The target is a TauD/TfdA-like domain-containing protein from Alphaproteobacteria, possibly one domain of a longer chain: MRRADAGARRLRRAPLRRTAAGRRAMTPEVRVERIGQEGEPIVIVDGFAPDPDRLIAEGCAAPLQADGGNYPGVRAPVDPRYCEEVGALVAAAARRVFGHAERLTFDRVLFSLTTTPPAALRLAQRLPHIDAVEPGRLALVHYLGRRAWGGTRFFRHRTTGFETIGPDRHAAYLAALADDLAREGEPPPGYIAGETGLFVPIAHVTARPNRAVLYRSHLLHCAAIDHGRVLPADPATGRLTIAAFLSAA
The starting binder is a nanobody: QVQLVESGGGLVQAGGSLRLSCAASGYTSDIQVMGWFRQAPGKEREGVAAMVTSDGFTLYADSVKGRFTISRDKGKNTVYLQMDSLKPEDTATYYCAAFSSDRGGDLSLHWGQGTQVTVSS

Here is the predicted structure of the unmutated complex.
């Protein structure tokens, strides 16, 4: 089936070779930010993968297609070598920042290219979302594009004040969101660019080549898409990322 | 393709009771929230009561708490609004609404045609 891949065993780092950019481009730099009123941690890593140019080449060759889900674009599976290359780093972050010390599994790992025109967005694509309610579910976005595409924004829902939607909050959130939409109407077609009547931005991770962000799946978020920019369907010039969805214990 | 049909509206004296029904048809397994809204002449439409289908969580407007109760049948395809201790200010057109999420994760908000409730003094 489409489940991506190989479990989260600890990976041996590949030997680094010197590049024109020097050793700093090959050494990950990790920082943790606590965001919003709830203080939820997010982990930002620069220099995330040892060979981002290979990943871009693989993404350009990948069979990108719509996957029937809610992603506003096209996706393709990533070769399991990726998990071997970055798994130890992600496992350390899961342990140290999120308290998951026993197990890490990469459930799905996908090249993702944002292609859906704003006018064609479905309602769910015009709103911040969560990926899962369970605290052991994590999400990773790894920015590969060389151009200054937007990154990822995180939000607070105004009516509830919720920035994270865990199991205890999920029903209250759904009821409140349904009420919001009934009173306010559906948002117009378009990617969220900032504050709306329903959601307040609480953080923005800017995209940089070979940067990744790791966070709990219960965070309200969406891709940061520059309003009015053409979304190229070519992974060499468009907004190419790797999205990974993980289970941790 | 969710369709909603309200019934049970009418004329009632202040202090009386009325029970509204909303029958859902179509892709009802996609419904995440069902609820009631009302709109009086010259006023904005406002939420009255809502129920989350997965666990029965309920939410009420402050103006109706303790007087109105939302409930559902065993099949979860029909929701009811029991309205007790009715006041003239409860006079409005009452609308059933459903918030659904399809298998692809897309969201939709569906409305019934409305039923009139008139509370005389």
């Amino acid at each position: 089936m489409r489940r991506a891949d190989a479990g989260a065993r600890r990976l041996r780092r590949a030997p680094l070779r010197r590049t024109a950019a020097g050793r700093r481009a090959m050494t990950p730099e990790v920082r943790v930010e606590r965001i919003g009123q709830e203080g939820e941690p997010i982990v930002i890593v620069d220099g995330f993968a040892p060979d981002p140019d290979r990943l871009i080449a693989e993404g350009c060759a990948a069979p990108l297609q719509a996957d029937g889900g809610n992603y506003p674009g096209v996706r393709a599976p990533v070769d399991p070598r990726y998990c071997e290359e970055v798994g130890a780093l992600v496992a350390a972050a899961a342990r140290r920042v999120f308290g998951h010390a026993e197990r890490l599994t990469f459930d799905r790992v996908l090249f993702s290219l944002t292609t859906t025109p704003p006018a064609a967005l479905r309602l769910a694509q015009r709103l911040p979302h969560i990926d899962a309610v369970e605290p052991g579910r994590l999400a990773l976005v790894h920015y590969l594009g060389r151009r200054a595409w937007g990154g990822t924004r995180f939000f607070r829902h105004r009516t509830t004040g919720f920035e994270t939607i865990g199991p205890d909050r999920h029903a209250a959130y759904l009821a409140a969101l349904a009420d919001d939409l009934a009173r306010e109407g559906e948002p117009p077609p378009g990617y969220i660019a900032g504050e709306t009547g329903l959601f307040v931005p609480i953080a923005h991770v800017t995209a940089r080549p070979n940067r990744a962000v790791l966070y709990r799946s219960h965070l309200l978020h969406c891709a940061a898409i520059d309003h009015g920019r053409v979304l190229p369907a070519d992974p060499a010039t468009g907004r190419l990322t790797i999205a990974a969805f993980l289970s941790a214990a | 393709q969710v369709q909603l049909v309200e019934s049970g509206g009418g004329l009632v004296q202040a202090g009386g009771s009325l029970r509204l029904s909303c029958a859902a048809s179509g892709y009802t397994s996609d419904i995440q929230v069902m609820g009631w809204f009302r709109q009086a002449p010259g006023k904005e439409r406002e939420g009255v009561a809502a129920m989350v289908t997965s666990d029965g969580f309920t939410l009420y407007a402050d103006s109706v708490k303790g007087r109105f109760t939302i409930s559902r049948d065993k099949g979860k395809n029909t929701v009811y609004l029991q309205m007790d201790s009715l006041k003239p200010e409860d006079t409005a057109t009452y609308y059933c609404a459903a918030f659904s999420s399809d298998r692809g994760g897309d969201l939709s908000l569906h409305w019934g045609q409305g039923t009139q409730v008139t509370v005389s003094s």

Residues are numbered sequentially along each chain as shown, not by an antibody scheme. The binding site lies largely on a target helix lined with small and greasy side chains, running from Ala171 to Arg183. Beside it sit Arg122, Leu123, Ala124 and Leu127, with Glu186 and the Gly68-Gly69-Asn70 loop at the edges. The binder's Val33, Val52, Phe57 and Leu59 meet the first part of the helix, while Phe99, Leu109 and the framework residues Phe37 and Trp111 cover the later part. Leu107 rests on the target's Leu123 and Ala124, and Asp106 pairs with Arg122. Structures and binding outcomes alike come from computation; nobody has measured them.

Round one takes Phe99 to Tyr in CDR3. Phe99 sits against the target's Leu177, Ala178 and Leu181. Taken alone, the Phe99 to Tyr variant may well bind the target far less tightly than the incumbent, by prediction, so the starting design stays in place. Tyr99 has no reliable modelled placement, so its contacts can't be read; a likely problem is the added hydroxyl, which is polar in greasy surroundings.

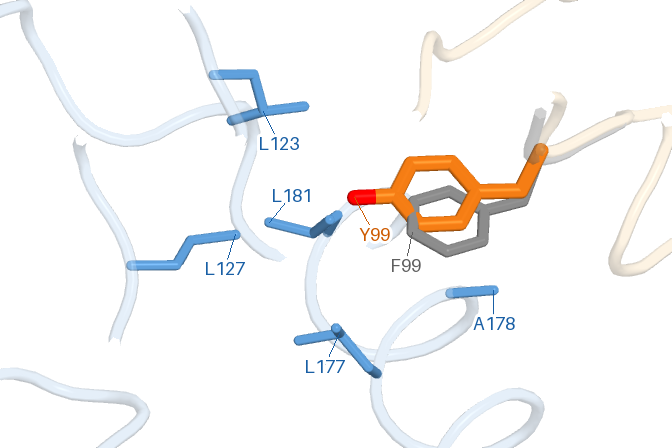
Phe99 (gray) and its replacement Tyr (orange), laid onto the earlier pose, near the target's Leu177, Ala178 and Leu181 (blue). Here and below, any dashes link polar atoms that lie close in one sampled model; a bond that most other predictions lack is treated as absent in the text.

The next round makes two CDR2 replacements, Asp55 to Gly and Phe57 to Tyr. Asp55 only grazes the target's Ala171, while Phe57 lies across Ala171, Ala172 and Ala175. Introducing the pair into the binder is predicted to increase its affinity for the target, and the double variant becomes the incumbent. Gly55 makes no lasting contact and Tyr57 keeps all three alanines, so the contacts don't explain the gain or say which replacement brings it.

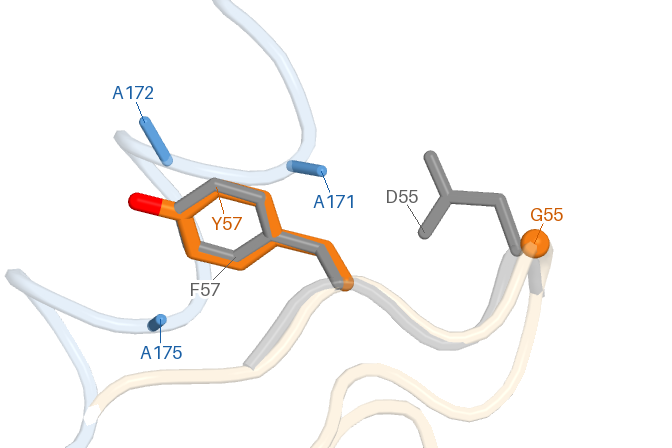
Phe57 to Tyr and Asp55 to Gly, beside the target's Ala171, Ala172 and Ala175.

Round three takes Leu107 to Asn. In the incumbent, Leu107 covers the target's Leu123 and Ala124. What Leu107 to Asn does to predicted binding is weaken it severely. The model can't place Asn107 with confidence; a polar amide is probably a poor substitute for a greasy side chain here.

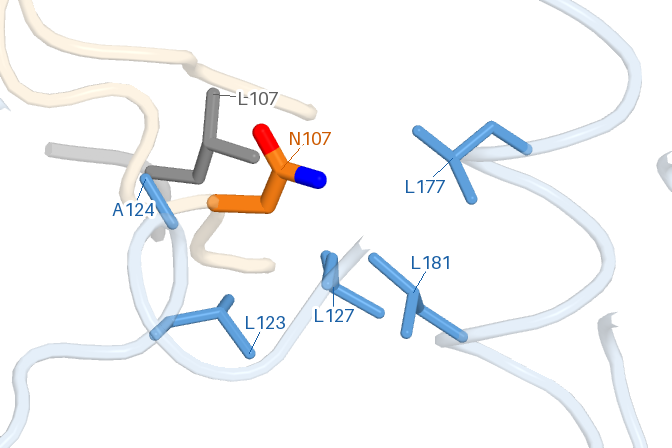
Leu107 to Asn, laid onto the earlier pose, near the target's Leu123 and Ala124.

Two CDR3 replacements come together in round four: Phe99 to Leu and Leu109 to Arg. Phe99 touches the target's Leu177, Ala178 and Leu181, and Leu109 touches Ala182. Modelled engagement of the target by this double variant wanes sharply. Neither new side chain has a dependable position. A charged Arg109 in a greasy area is a plausible culprit, but the round doesn't separate the two.

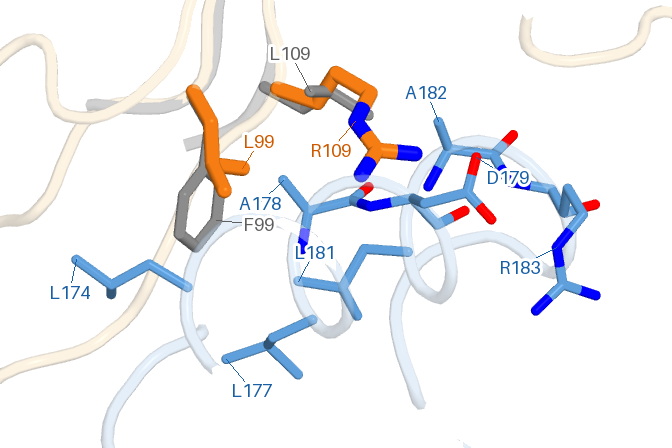
Phe99 to Leu and Leu109 to Arg, laid onto the earlier pose, near the target's Leu177, Ala178, Leu181 and Ala182.

Round five pairs Phe99 to Ile with Leu107 to Val. The old residues cover neighboring ground, Phe99 on the target's Leu177, Ala178 and Leu181, and Leu107 on Leu123 and Ala124. Per the run, the pair appears to compromise predicted binding badly. Both new side chains are still greasy, yet neither is placed reliably, so the contacts offer no explanation and the blame can't be divided.

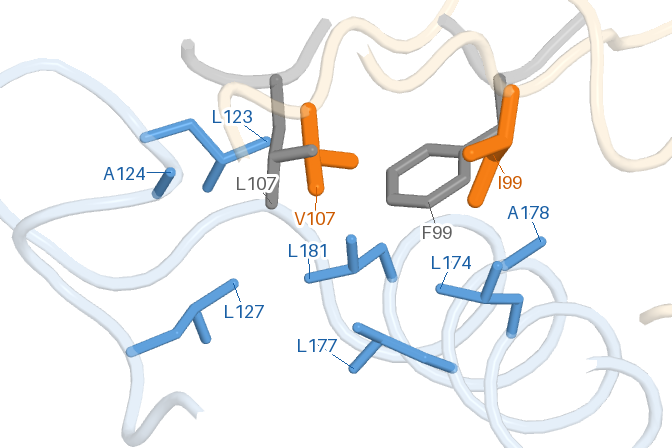
Phe99 to Ile and Leu107 to Val, near the target's Leu123, Ala124, Leu177, Ala178 and Leu181.

Round six takes Ala50 to Ile in CDR2. Ala50 has no lasting contact with the target. With Ile50 installed, the binder is expected to prove a superior one, and it takes over as the incumbent. Ile50 now reaches the target's Ala175 and Asp179, and the binder's Val52 gains Leu174. The larger greasy side chain probably fills space that alanine leaves open.

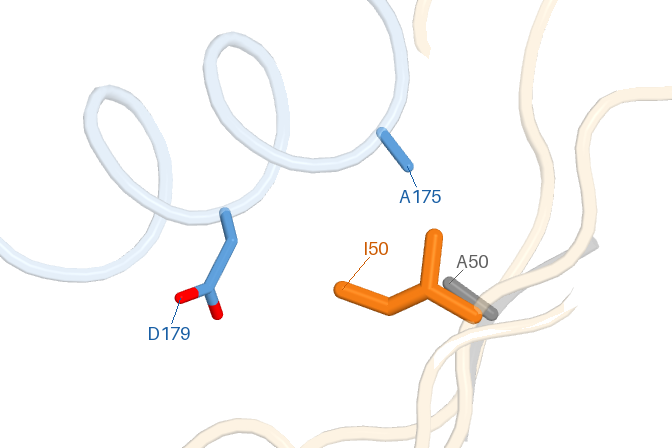
Ala50 to Ile, beside the target's Ala175 and Asp179.

Round seven returns to position 57 with Tyr57 to Met. Tyr57 spans the target's Ala171, Ala172 and Ala175. Taken alone, the Tyr57 to Met variant may well bind the target much less tightly than the incumbent, the model suggests. Met57 keeps Ala171 and Ala172 but loses Ala175, and Val52 loses Leu174. A new hydrogen bond from the binder's Gly105 backbone to Asn70 doesn't make up for this. The flat aromatic ring seems to suit these alanines better than a flexible chain.

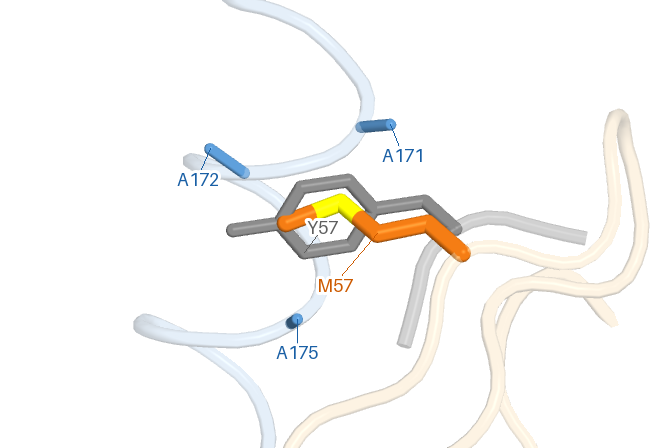
Tyr57 to Met, beside the target's Ala171, Ala172 and Ala175.

Round eight combines Tyr57 to Asn with Asp106 to Leu. Tyr57 covers the same three alanines, while Asp106 lies against the target's Arg122 and its side chain hydrogen-bonds to the backbone of Ala124. Introducing both into the binder is predicted to decrease its affinity for the target greatly. Neither new residue is confidently positioned. Leu106 can offer neither the negative charge nor the hydrogen bond of Asp, and Asn57 lacks the ring, so either could be at fault.

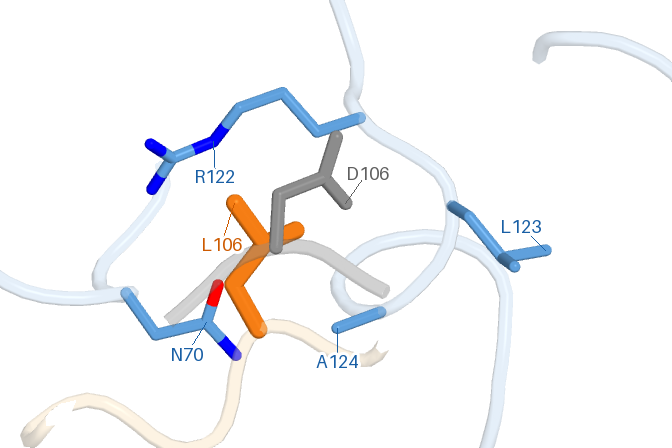
Asp106 to Leu, near the target's Asn70, Arg122, Leu123 and Ala124.

Round nine tries Gly104 to Gln with Asp106 to Glu. Gly104 lightly brushes the target's Gly68, Gly69 and Asn70; Asp106 has the contacts just described. What the pair does to predicted binding is leave it about as it is, and the incumbent stays. Gln104 rests on Gly68 and shares a backbone-to-backbone hydrogen bond with Asn70. Glu106 forms a salt bridge with Arg122 and bonds to the backbone of Leu123 instead of Ala124. Keeping the acid probably preserves the match with Arg122.

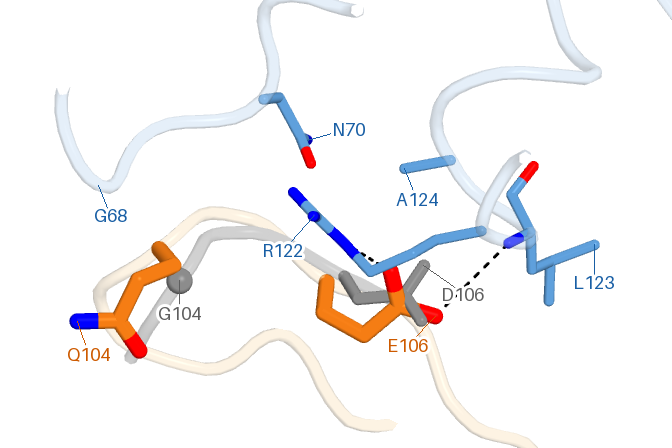
Asp106 to Glu and Gly104 to Gln, near the target's Gly68, Asn70, Arg122, Leu123 and Ala124.

Round ten changes Gly104 to His and Gly105 to Ile. Both glycines make only light contact, Gly104 with the target's Gly68, Gly69 and Asn70, and Gly105 with Asn70 and Ala124. Modelled engagement of the target by this variant wanes. His104 finds no stable contact, and Ile105 merely skims Gly69 and Asn70. The extra bulk seems to buy nothing, though the two effects can't be separated.

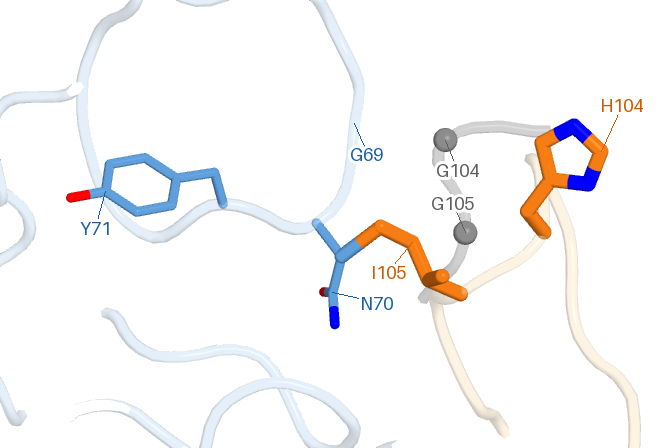
Gly104 to His and Gly105 to Ile, with the old binder laid onto the new pose, near the target's Gly69, Asn70 and Tyr71.

Round eleven joins Phe99 to Leu with Gly104 to Ser. Phe99 touches the target's Leu177, Ala178 and Leu181, and Gly104 brushes the Gly68-Asn70 loop. Per the run, the pair appears to boost predicted binding, and it becomes the incumbent. Leu99 keeps only Ala178, while Ser104 settles on Gly69 and gains a backbone-to-backbone hydrogen bond with Asn70. The gain may come from the Ser104 side, but no variant isolates it. Leu99 is evidently tolerable in this setting.

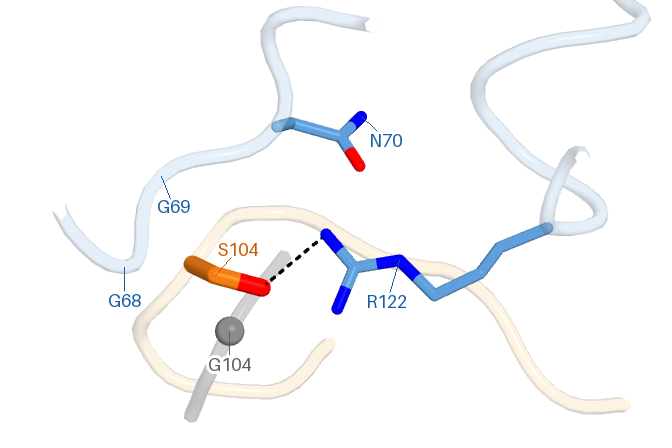
Gly104 to Ser, near the target's Gly68, Gly69, Asn70 and Arg122.

Round twelve makes the replacements Gln32 to Trp and Ser104 to Glu. Gln32 glances off the target's Leu174; Ser104 holds Gly69 and Asn70 as just described. With both installed, the binder is expected to prove an inferior one. Trp32 does settle on Leu174, and Glu104 reaches Gly68 and forms a salt bridge with Arg122. However, the residue 104 bond to Asn70 disappears, replaced by one from the Gly105 backbone. The added contacts evidently don't pay for the change.

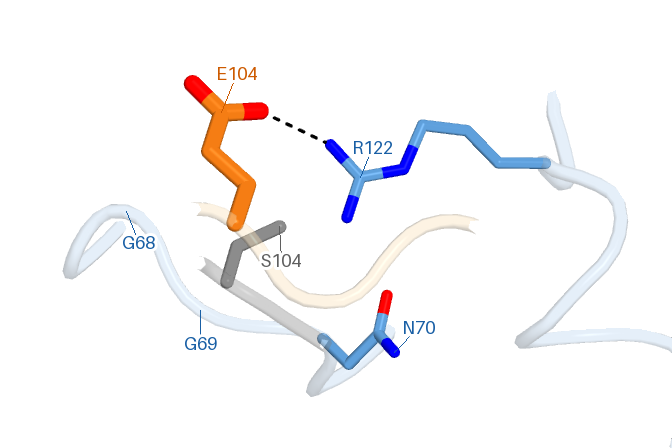
Ser104 to Glu, near the target's Gly68, Gly69, Asn70 and Arg122.

Round thirteen takes Val52 to Leu. Val52 touches the target's Ala171, Leu174 and Ala175. Taken alone, the Val52 to Leu variant may well bind the target less tightly than the incumbent, by prediction. Leu52 keeps the two alanines but loses Leu174, which probably accounts for some of the drop.

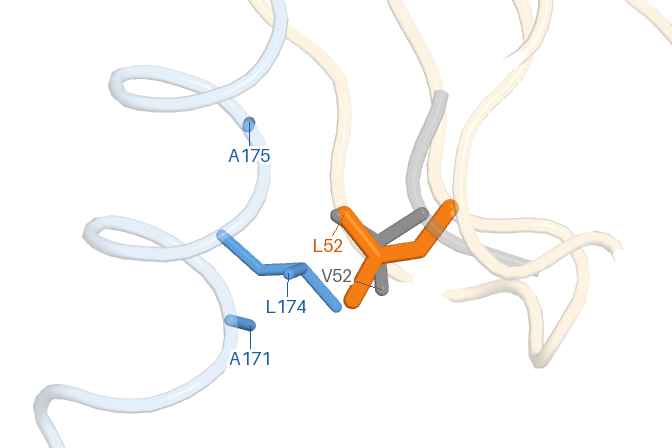
Val52 to Leu, beside the target's Ala171, Leu174 and Ala175.

Round fourteen sets Ser104 back to Gly and takes Gly105 to Tyr. Ser104 holds the target's Gly69 and Asn70, while Gly105 lightly meets Asn70 and Ala124. Introducing the pair into the binder is predicted to decrease its affinity for the target. Tyr105 lies on Gly69 and Asn70, but Gly104 loses its steady contacts and Asp106 loses its hydrogen bond to Ala124. Those losses plausibly outweigh the new ring.

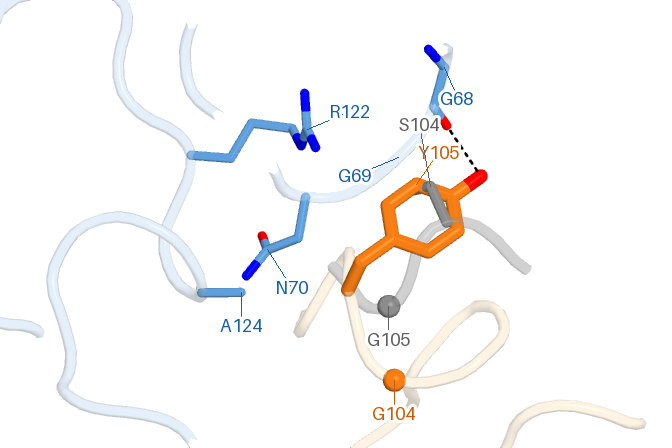
Gly105 to Tyr and Ser104 to Gly, near the target's Gly68, Gly69, Asn70, Arg122 and Ala124.

Round fifteen combines Ile50 to Thr with Leu109 to Asp. Ile50 touches the target's Ala175 and Asp179; Leu109 touches Leu181 and Ala182. What the pair does to predicted binding is weaken it drastically. Neither replacement can be placed with confidence. Both put polarity where a greasy side chain was, and the charge of Asp109 is probably the harsher change, though this isn't isolated.

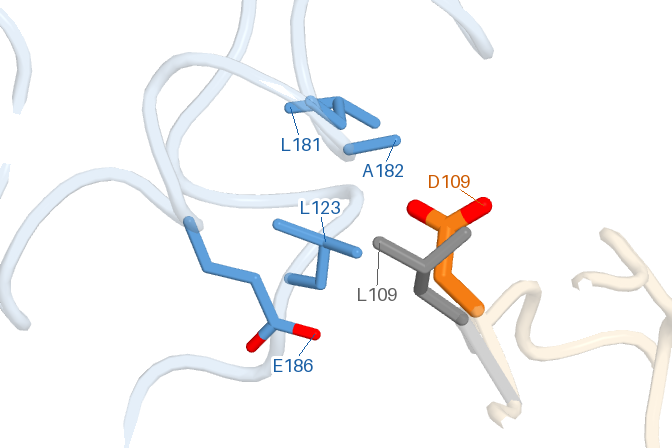
Leu109 to Asp, laid onto the earlier pose, near the target's Leu181, Ala182 and Glu186.

Round sixteen makes Val52 to Ile and Gly105 to Arg. Val52 covers the target's Ala171, Leu174 and Ala175, and Gly105 skims Asn70 and Ala124. Modelled engagement of the target by this variant wanes steeply. Ile52 keeps every Val52 contact and Arg105 lies against Asn70, but Asp106 again loses its bond to Ala124. That points toward Arg105 as the trouble, without proving it.

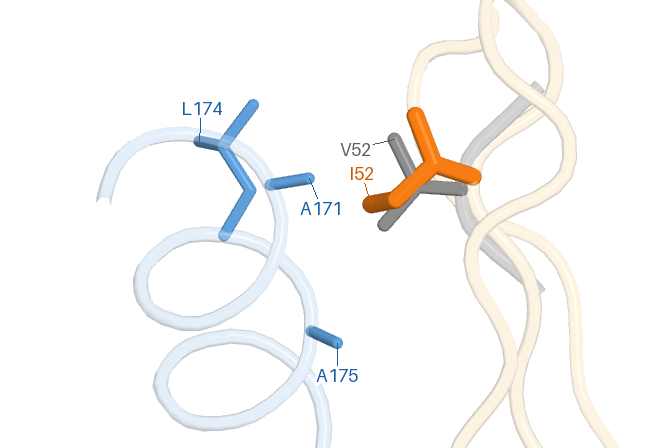
Val52 to Ile, beside the target's Ala171, Leu174 and Ala175.

Round seventeen takes Val33 to Lys in CDR1. Val33 nestles against the target's Leu174 and Ala178. Per the run, Val33 to Lys appears to compromise predicted binding heavily. Lys33 has no trustworthy position; a positive charge facing such greasy neighbors is the likely cost.

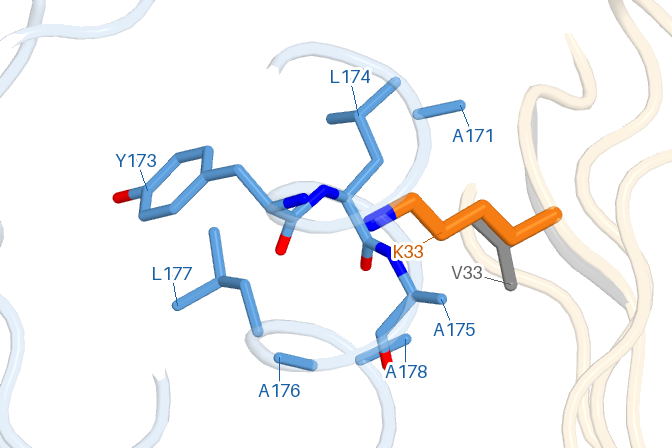
Val33 to Lys, laid onto the earlier pose, near the target's Leu174, Ala175 and Ala178.

The overall best is therefore the round eleven design, carrying Ile50, Gly55, Tyr57, Leu99 and Ser104, and it is predicted to bind far better than the starting binder: QVQLVESGGGLVQAGGSLRLSCAASGYTSDIQVMGWFRQAPGKEREGVAIMVTSGGYTLYADSVKGRFTISRDKGKNTVYLQMDSLKPEDTATYYCAALSSDRSGDLSLHWGQGTQVTVSS

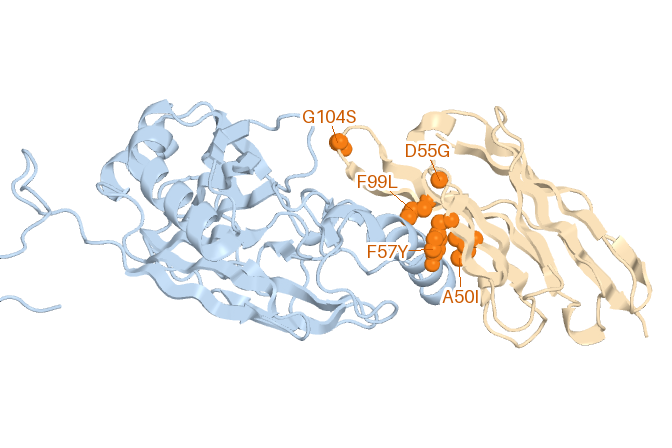
The whole final complex, with the target in pale blue, the binder in pale orange and the side chains that differ from the start as orange spheres.

For this target, the predictions favor a greasy binder face against the Ala171 to Arg183 helix, with polar contacts kept to its edge. Position 33 wants a small greasy residue such as Val, not Lys. Position 50 gains from Ile, and position 52 does best with Val: Leu loses a contact, while Ile is tested only alongside Arg105. Position 57 wants an aromatic ring; Tyr serves well, and Met does not. At 99, Tyr is disfavored and Leu is acceptable beside Ser104, while Ile remains unresolved. Leu belongs at 107, where Asn fails, and probably at 109, where Arg and Asp both fail in paired replacements.

At the edge, position 106 calls for an acid facing the target's Arg122, with Asp or Glu both workable. Position 104 seems to favor a modest polar residue that keeps the backbone bond to Asn70, as Ser and Gln do. Position 105 is best left as Gly, since Ile, Tyr and Arg all accompany losses, though never alone. Phe37, Leu59 and Trp111 also touch the helix, but no replacement tests them. Above all, avoid placing charge in the greasy center, and don't assume that an added contact will improve the predicted binding.